Q: How can a small helical protein grip a surface where greasy side chains lie among charged ones, spread over helices, strands and loops? That is the problem at this site on a 4'-phosphopantetheinyl transferase superfamily protein from Flavobacterium sp.

The target sequence is: MIGNDVVDLALAARESTISRKGFLDKLFILEEQLFIKTSEDKTLTIWTMWSQKEAVYKILRQKGATRGFYPKKIECISIEKVRYQNEVYYTKTIKEGTCLHTLAVTKKADFKNCISLPCSAPLIYNREIPFFNDNGKLAPATKSHHGELEFIFFLKNLSNFQPAF

The starting 71-residue minibinder is: QESYDDFADSSGSARARFDLGLAIARALARNKIGDDKARRIMREALRSPDPESMARYFLKQIRSGKFSADQ

A: It has to cover the nonpolar patches while leaving polar groups a partner or access to water. In the starting model, the binder's second helix lies against target L34, F35 and the stretch from C76 to E80, with the third helix alongside. Every structure here is computed, and each mutation's effect is deduced from how a prediction rates the interface, with nothing measured. Each variant is compared with the template, the best design up to that point.

Q: Binder F18, in the second helix, packs against target F35, M49, S78 and I79. What does F18Y do?

A: The calculation favors it, and it becomes the template. Tyrosine keeps those contacts, reaches target T48 and forms a hydrogen bond with Q52. The likely advantage is that the ring still covers the nonpolar surface while its hydroxyl finds a polar partner.

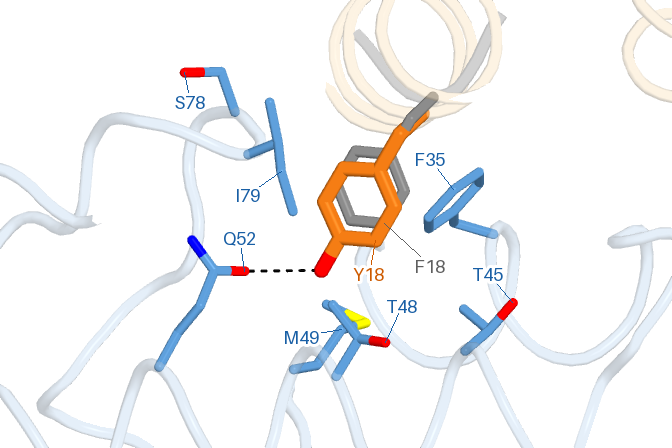
F18Y beside target F35, M49, Q52 and I79, with the old side chain in gray, the new one in orange and target residues in blue. Dashes in these pictures mark polar contacts in a single prediction; the text follows the consensus of the predictions, so the two can differ.

Q: Next door, binder D19 touches target S78 and hydrogen-bonds to the backbone of I79. How does D19N fare?

A: It is expected to be a much weaker binder, and the model cannot place it with confidence. Asparagine is nearly the same size, so the loss may come from trading a charged carboxylate, a strong hydrogen-bond acceptor, for a neutral amide.

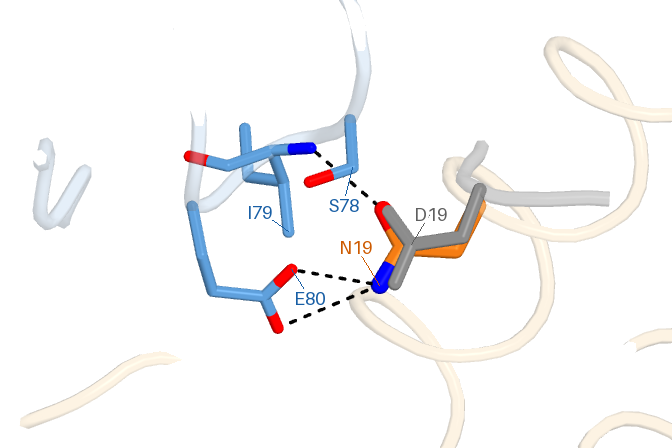
D19N with target S78, I79 and E80.

Q: Q1, at the binder's tip, rests on target I115 and F154. What about Q1E?

A: The calculation is indifferent, so the template stands. Glutamate makes no lasting contact with the target, which suggests that the glutamine's packing contributes little.

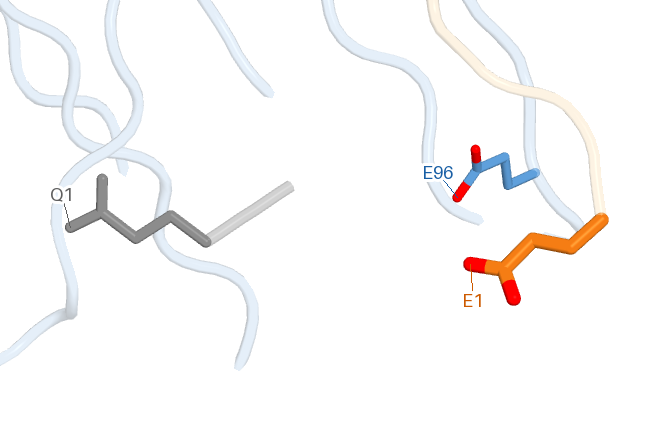
Q1E near target E96, with the old binder laid onto the new pose.

Q: Binder Y18 contacts target F35, T48, M49, S78 and I79 and hydrogen-bonds to Q52. What happens with Y18N?

A: This variant is strongly disfavored by the calculation and has no reliable docked position. Asparagine can form hydrogen bonds, but it is probably too short and polar to replace a ring among these largely nonpolar neighbors.

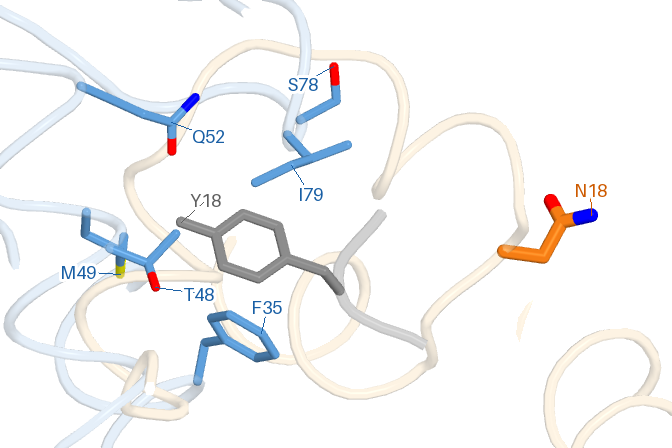
Y18N among target F35, M49, Q52 and I79, with the variant laid onto the earlier design's pose.

Q: S3, in the binder's first helix, only grazes target F111, K112 and C114. Does S3G matter?

A: Yes, a far weaker binder is expected, and its placement is uncertain. Such faint contacts do not explain the drop. Glycine might loosen the start of the helix, but that is conjecture.

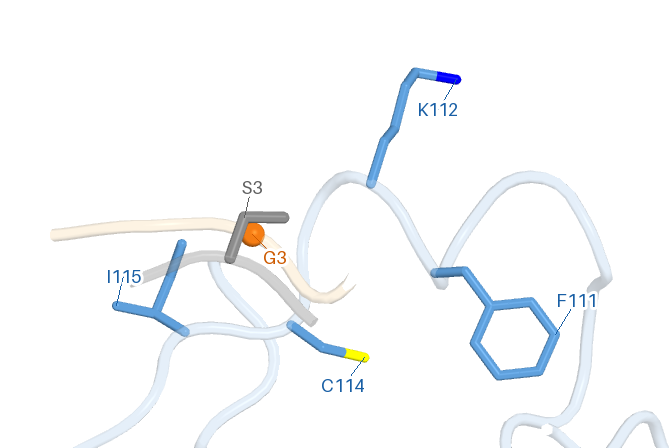
S3G with target F111, K112, C114 and I115.

Q: Binder R17, in the second helix, brushes target F35 and E40. What comes of R17P?

A: The calculation disfavors it. Proline still brushes F35 but no longer reaches E40. Since so little contact is at stake, the likelier cost is to the helix: proline lacks a backbone NH and could distort the segment carrying binder Y18 and D19.

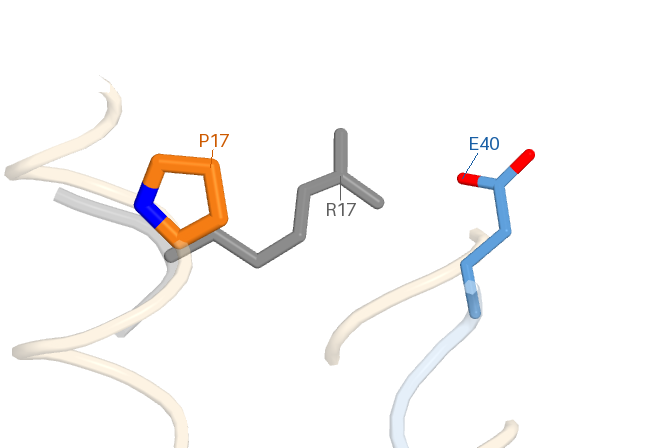
R17P with target E40.

Q: Back at binder D19, which lies against target S78 and bonds to the I79 backbone, what does D19T give?

A: It is heavily disfavored, with no trustworthy model of the complex. Threonine and asparagine are both polar yet neutral, and neither substitutes for aspartate. That points to the carboxylate itself, probably as an acceptor for the target's backbone NH.

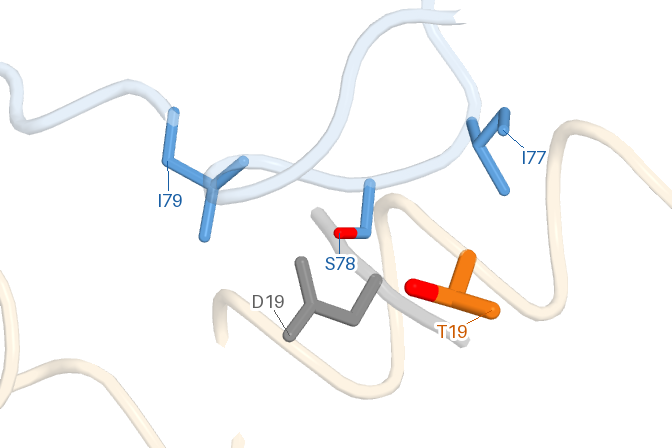
D19T with target I77, S78 and I79.

Q: Farther along the second helix, binder A29 touches target E31. And A29V?

A: A stronger binder is expected, so the template now carries both F18Y and A29V. Valine keeps the E31 contact and extends to target L30, while binder L46 comes to rest on target F35. A modest increase in nonpolar bulk seems to fill space that alanine leaves open.

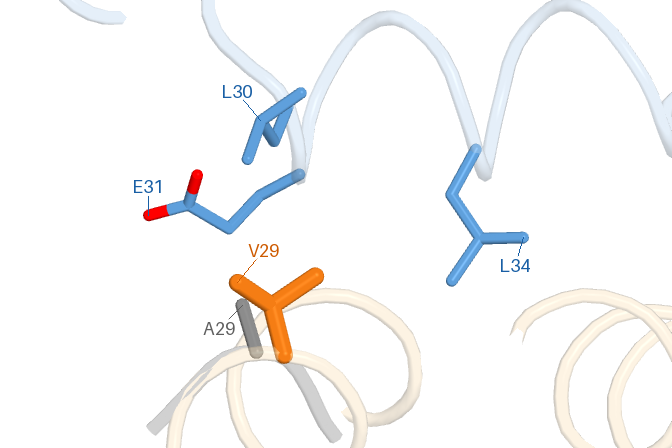
A29V with target L30, E31 and L34.

Q: Binder A25, one turn earlier, sits against target E31 and L34. How does A25Y compare?

A: It is expected to bind far more weakly, and no convincing arrangement emerges. The helix probably approaches the target so closely here that a methyl group fits and an aromatic ring forces the surfaces apart.

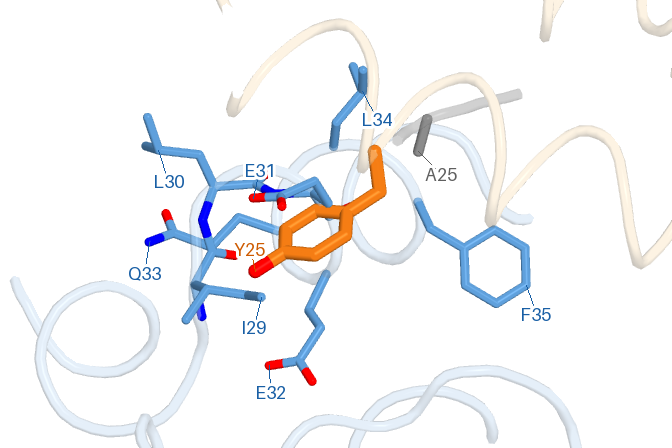
A25Y near target E31, L34 and F35, with the variant laid onto the earlier design's pose.

Q: Binder L22, in the middle of that helix, packs against target F35, C76 and S78. What is the effect of L22V?

A: The prediction hardly moves, and leucine stays. Valine touches target F35 and I77, while binder R26 gains a salt bridge to target E75 and contact with I77. Binder A25 also shifts from target E31 to F35. These adjustments may offset the shorter side chain.

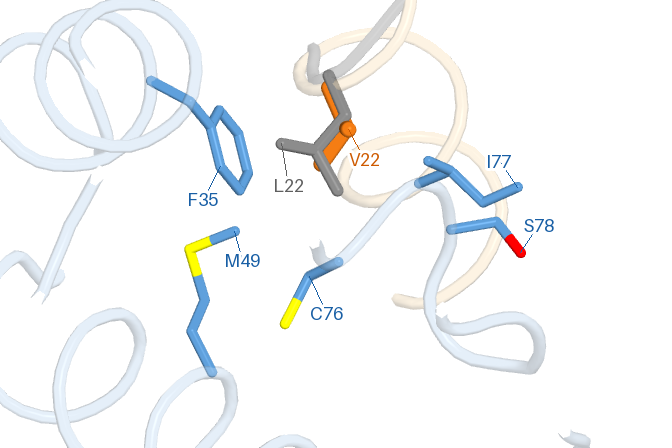
L22V with target F35, M49, C76, I77 and S78.

Q: In the binder's first helix, D5 forms a salt bridge with target K92. What follows from D5N?

A: It is neither favored nor disfavored, and is not kept. Asparagine has no steady partner on the target. The salt bridge seems dispensable, perhaps because water competes well for charges at the edge of an interface.

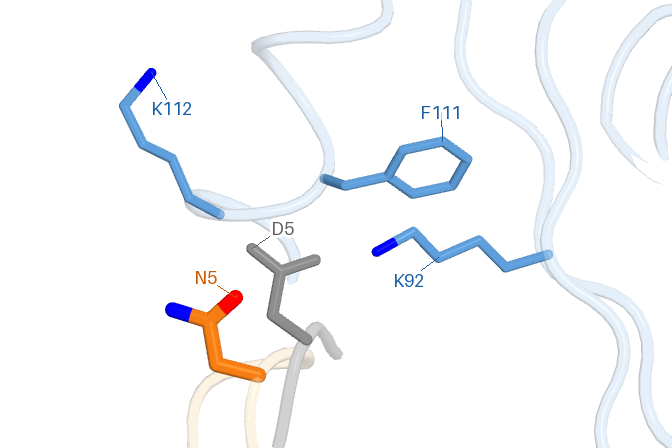
D5N with target K92, F111 and K112.

Q: Binder A38, in the third helix, packs against target L34. How is A38V received?

A: The calculation disfavors it sharply. Valine still touches L34, but binder R39 loses target T38, and binder L22 and A25 change partners. Even a new salt bridge from binder R26 to target E75 does not compensate. The branched side chain may crowd a tight junction or suit the helix less well, though the contacts alone do not account for so large a loss.

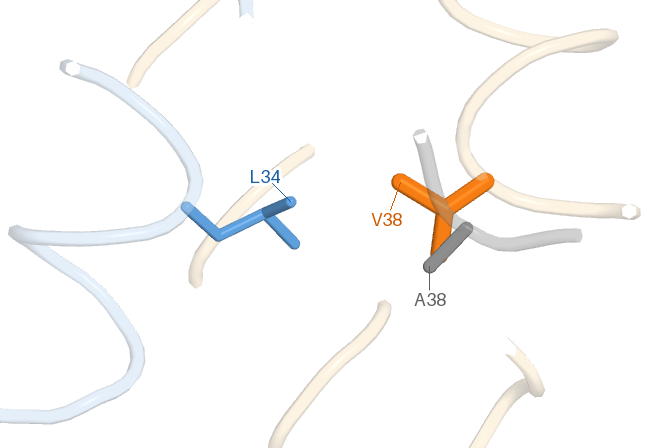
A38V with target L34.

Q: Binder V29 lies on target L30 and E31. What does the calculation make of V29R?

A: It expects a much weaker binder and cannot settle on how the two proteins meet. Arginine could in principle pair with E31, but the ordering of valine, then alanine, then arginine suggests a spot suited to a compact nonpolar group.

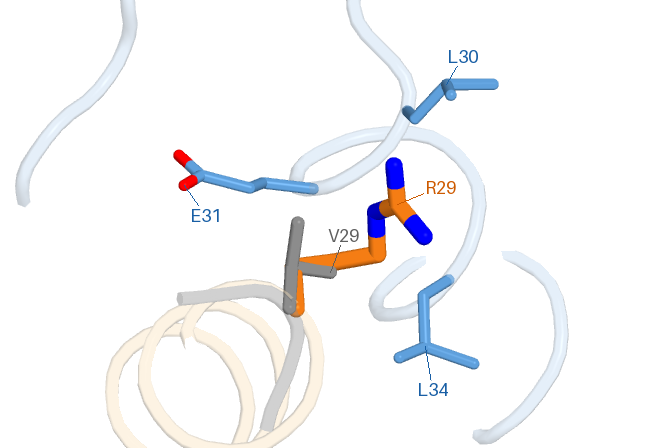
V29R with target L30, E31 and L34.

Q: Binder L28, in the second helix, also packs against target L34. What about L28V?

A: Expected binding is about the same, so the template is unchanged. Valine only skims L34. Binder A25, A38 and M42 also contact that leucine in the template, which may make this contribution easy to spare.

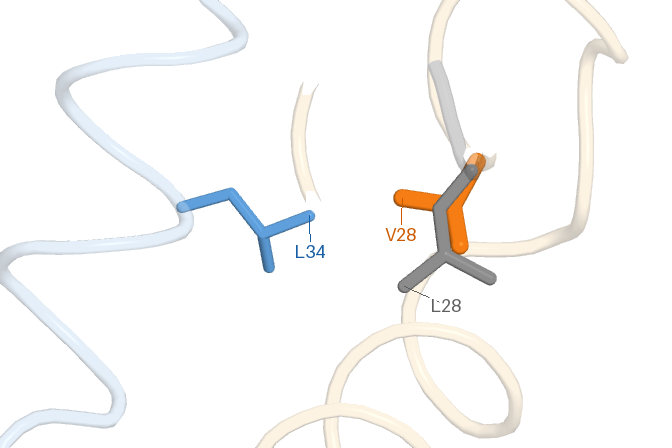
L28V with target L34.

Q: Binder Y18 has its ring among target F35, T48, M49, S78 and I79, and its hydroxyl at Q52. Where does Y18R land?

A: It is strongly disfavored, and its docking is unresolved. Arginine has the reach that asparagine lacks, but it brings a charge into mostly nonpolar surroundings. Taken together, the residues tried here suggest a need for an uncharged aromatic ring.

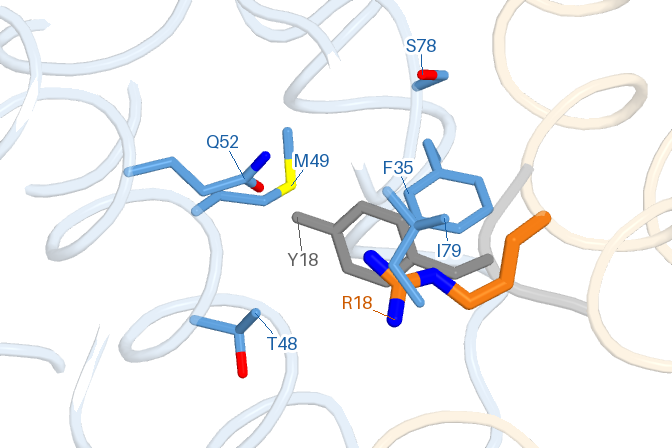
Y18R with target F35, T48, M49, Q52, S78 and I79.

Q: D9, in the binder's first helix, has no persistent contact with the target. Does D9E change anything?

A: The calculation shows no real preference, and aspartate remains. Glutamate finds no stable partner either, as might be expected when the charge is conserved and the side chain grows only a little.

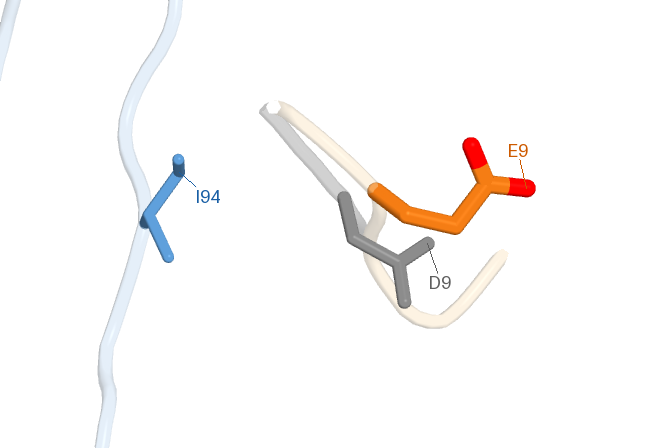
D9E with target I94.

Q: Binder R39, in the third helix, packs against target T38 and sits near the like charge of K37. What does R39K do?

A: It comes out level with the template and is not adopted. Lysine keeps the T38 contact and is no longer close to the charge of K37. Any repulsion there is probably minor, and either long basic side chain seems to serve.

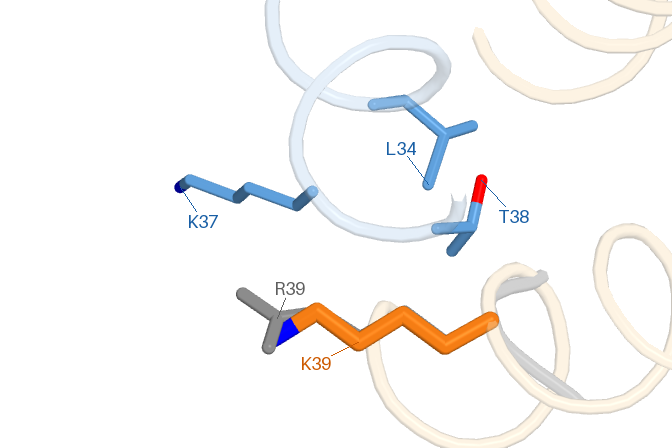
R39K with target L34, K37 and T38.

Q: Binder L46, farther along the third helix, touches target F35. How does L46R turn out?

A: This variant is favored by the calculation and becomes the template. Arginine packs against target F35, T38 and S39, and hydrogen-bonds to T38, S39 and the backbone of F35. Its carbon chain apparently preserves the packing while its tip reaches oxygen atoms at the end of a target helix.

Elsewhere, binder L22 gains target M49 and binder A25 regains F35. Binder Y18 loses target T48, M49 and the hydrogen bond to Q52, so that bond does not appear essential.

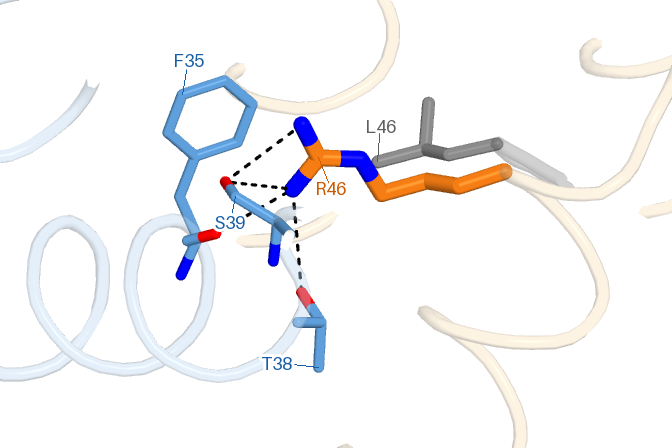
L46R with target F35, T38 and S39.

Q: Which design is best overall?

A: The one combining F18Y, A29V and L46R. It is expected to be a much stronger binder than the starting design, and its interface is predicted with confidence.

Its sequence is: QESYDDFADSSGSARARYDLGLAIARALVRNKIGDDKARRIMREARRSPDPESMARYFLKQIRSGKFSADQ

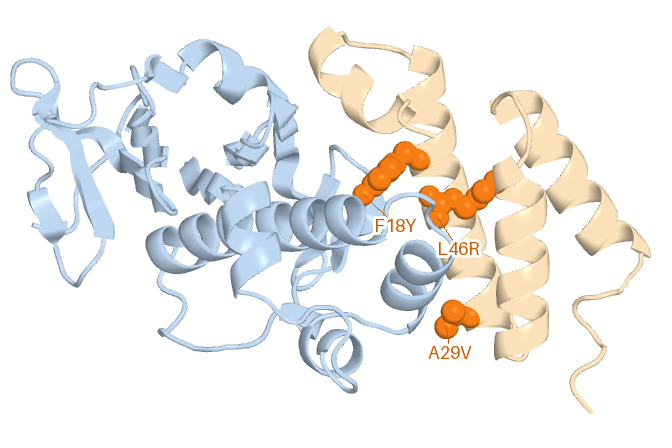
The final complex, with the target in pale blue, the binder in pale orange and side chains that differ from the start as orange spheres.

Q: So what does this target want from a binder?

A: The predictions favor a close nonpolar fit around target L34 and F35, flanked by well-placed polar groups, all supplied by the binder's second and third helices. Binder position 18 calls for an aromatic ring against target F35 and I79, preferably tyrosine. Position 19 calls for aspartate at the I79 backbone. Valine suits position 29 beside target L30, and arginine suits position 46, where it can bond to the F35 backbone, T38 and S39.

Alanine is preferred at binder positions 25 and 38, where space seems tight, while 22 and 28 accept leucine or valine. Binder M42 on target L34 and F35, and binder R15 paired with target E80, also belong to the modelled interface, though neither is varied here.

The calculation argues against extra bulk at binder positions 25 and 38, asparagine or arginine at 18, neutral replacements at 19, arginine at 29, proline at 17 and, for unclear reasons, glycine at 3. Conservative changes at binder positions 1, 5, 9 and 39 make little predicted difference.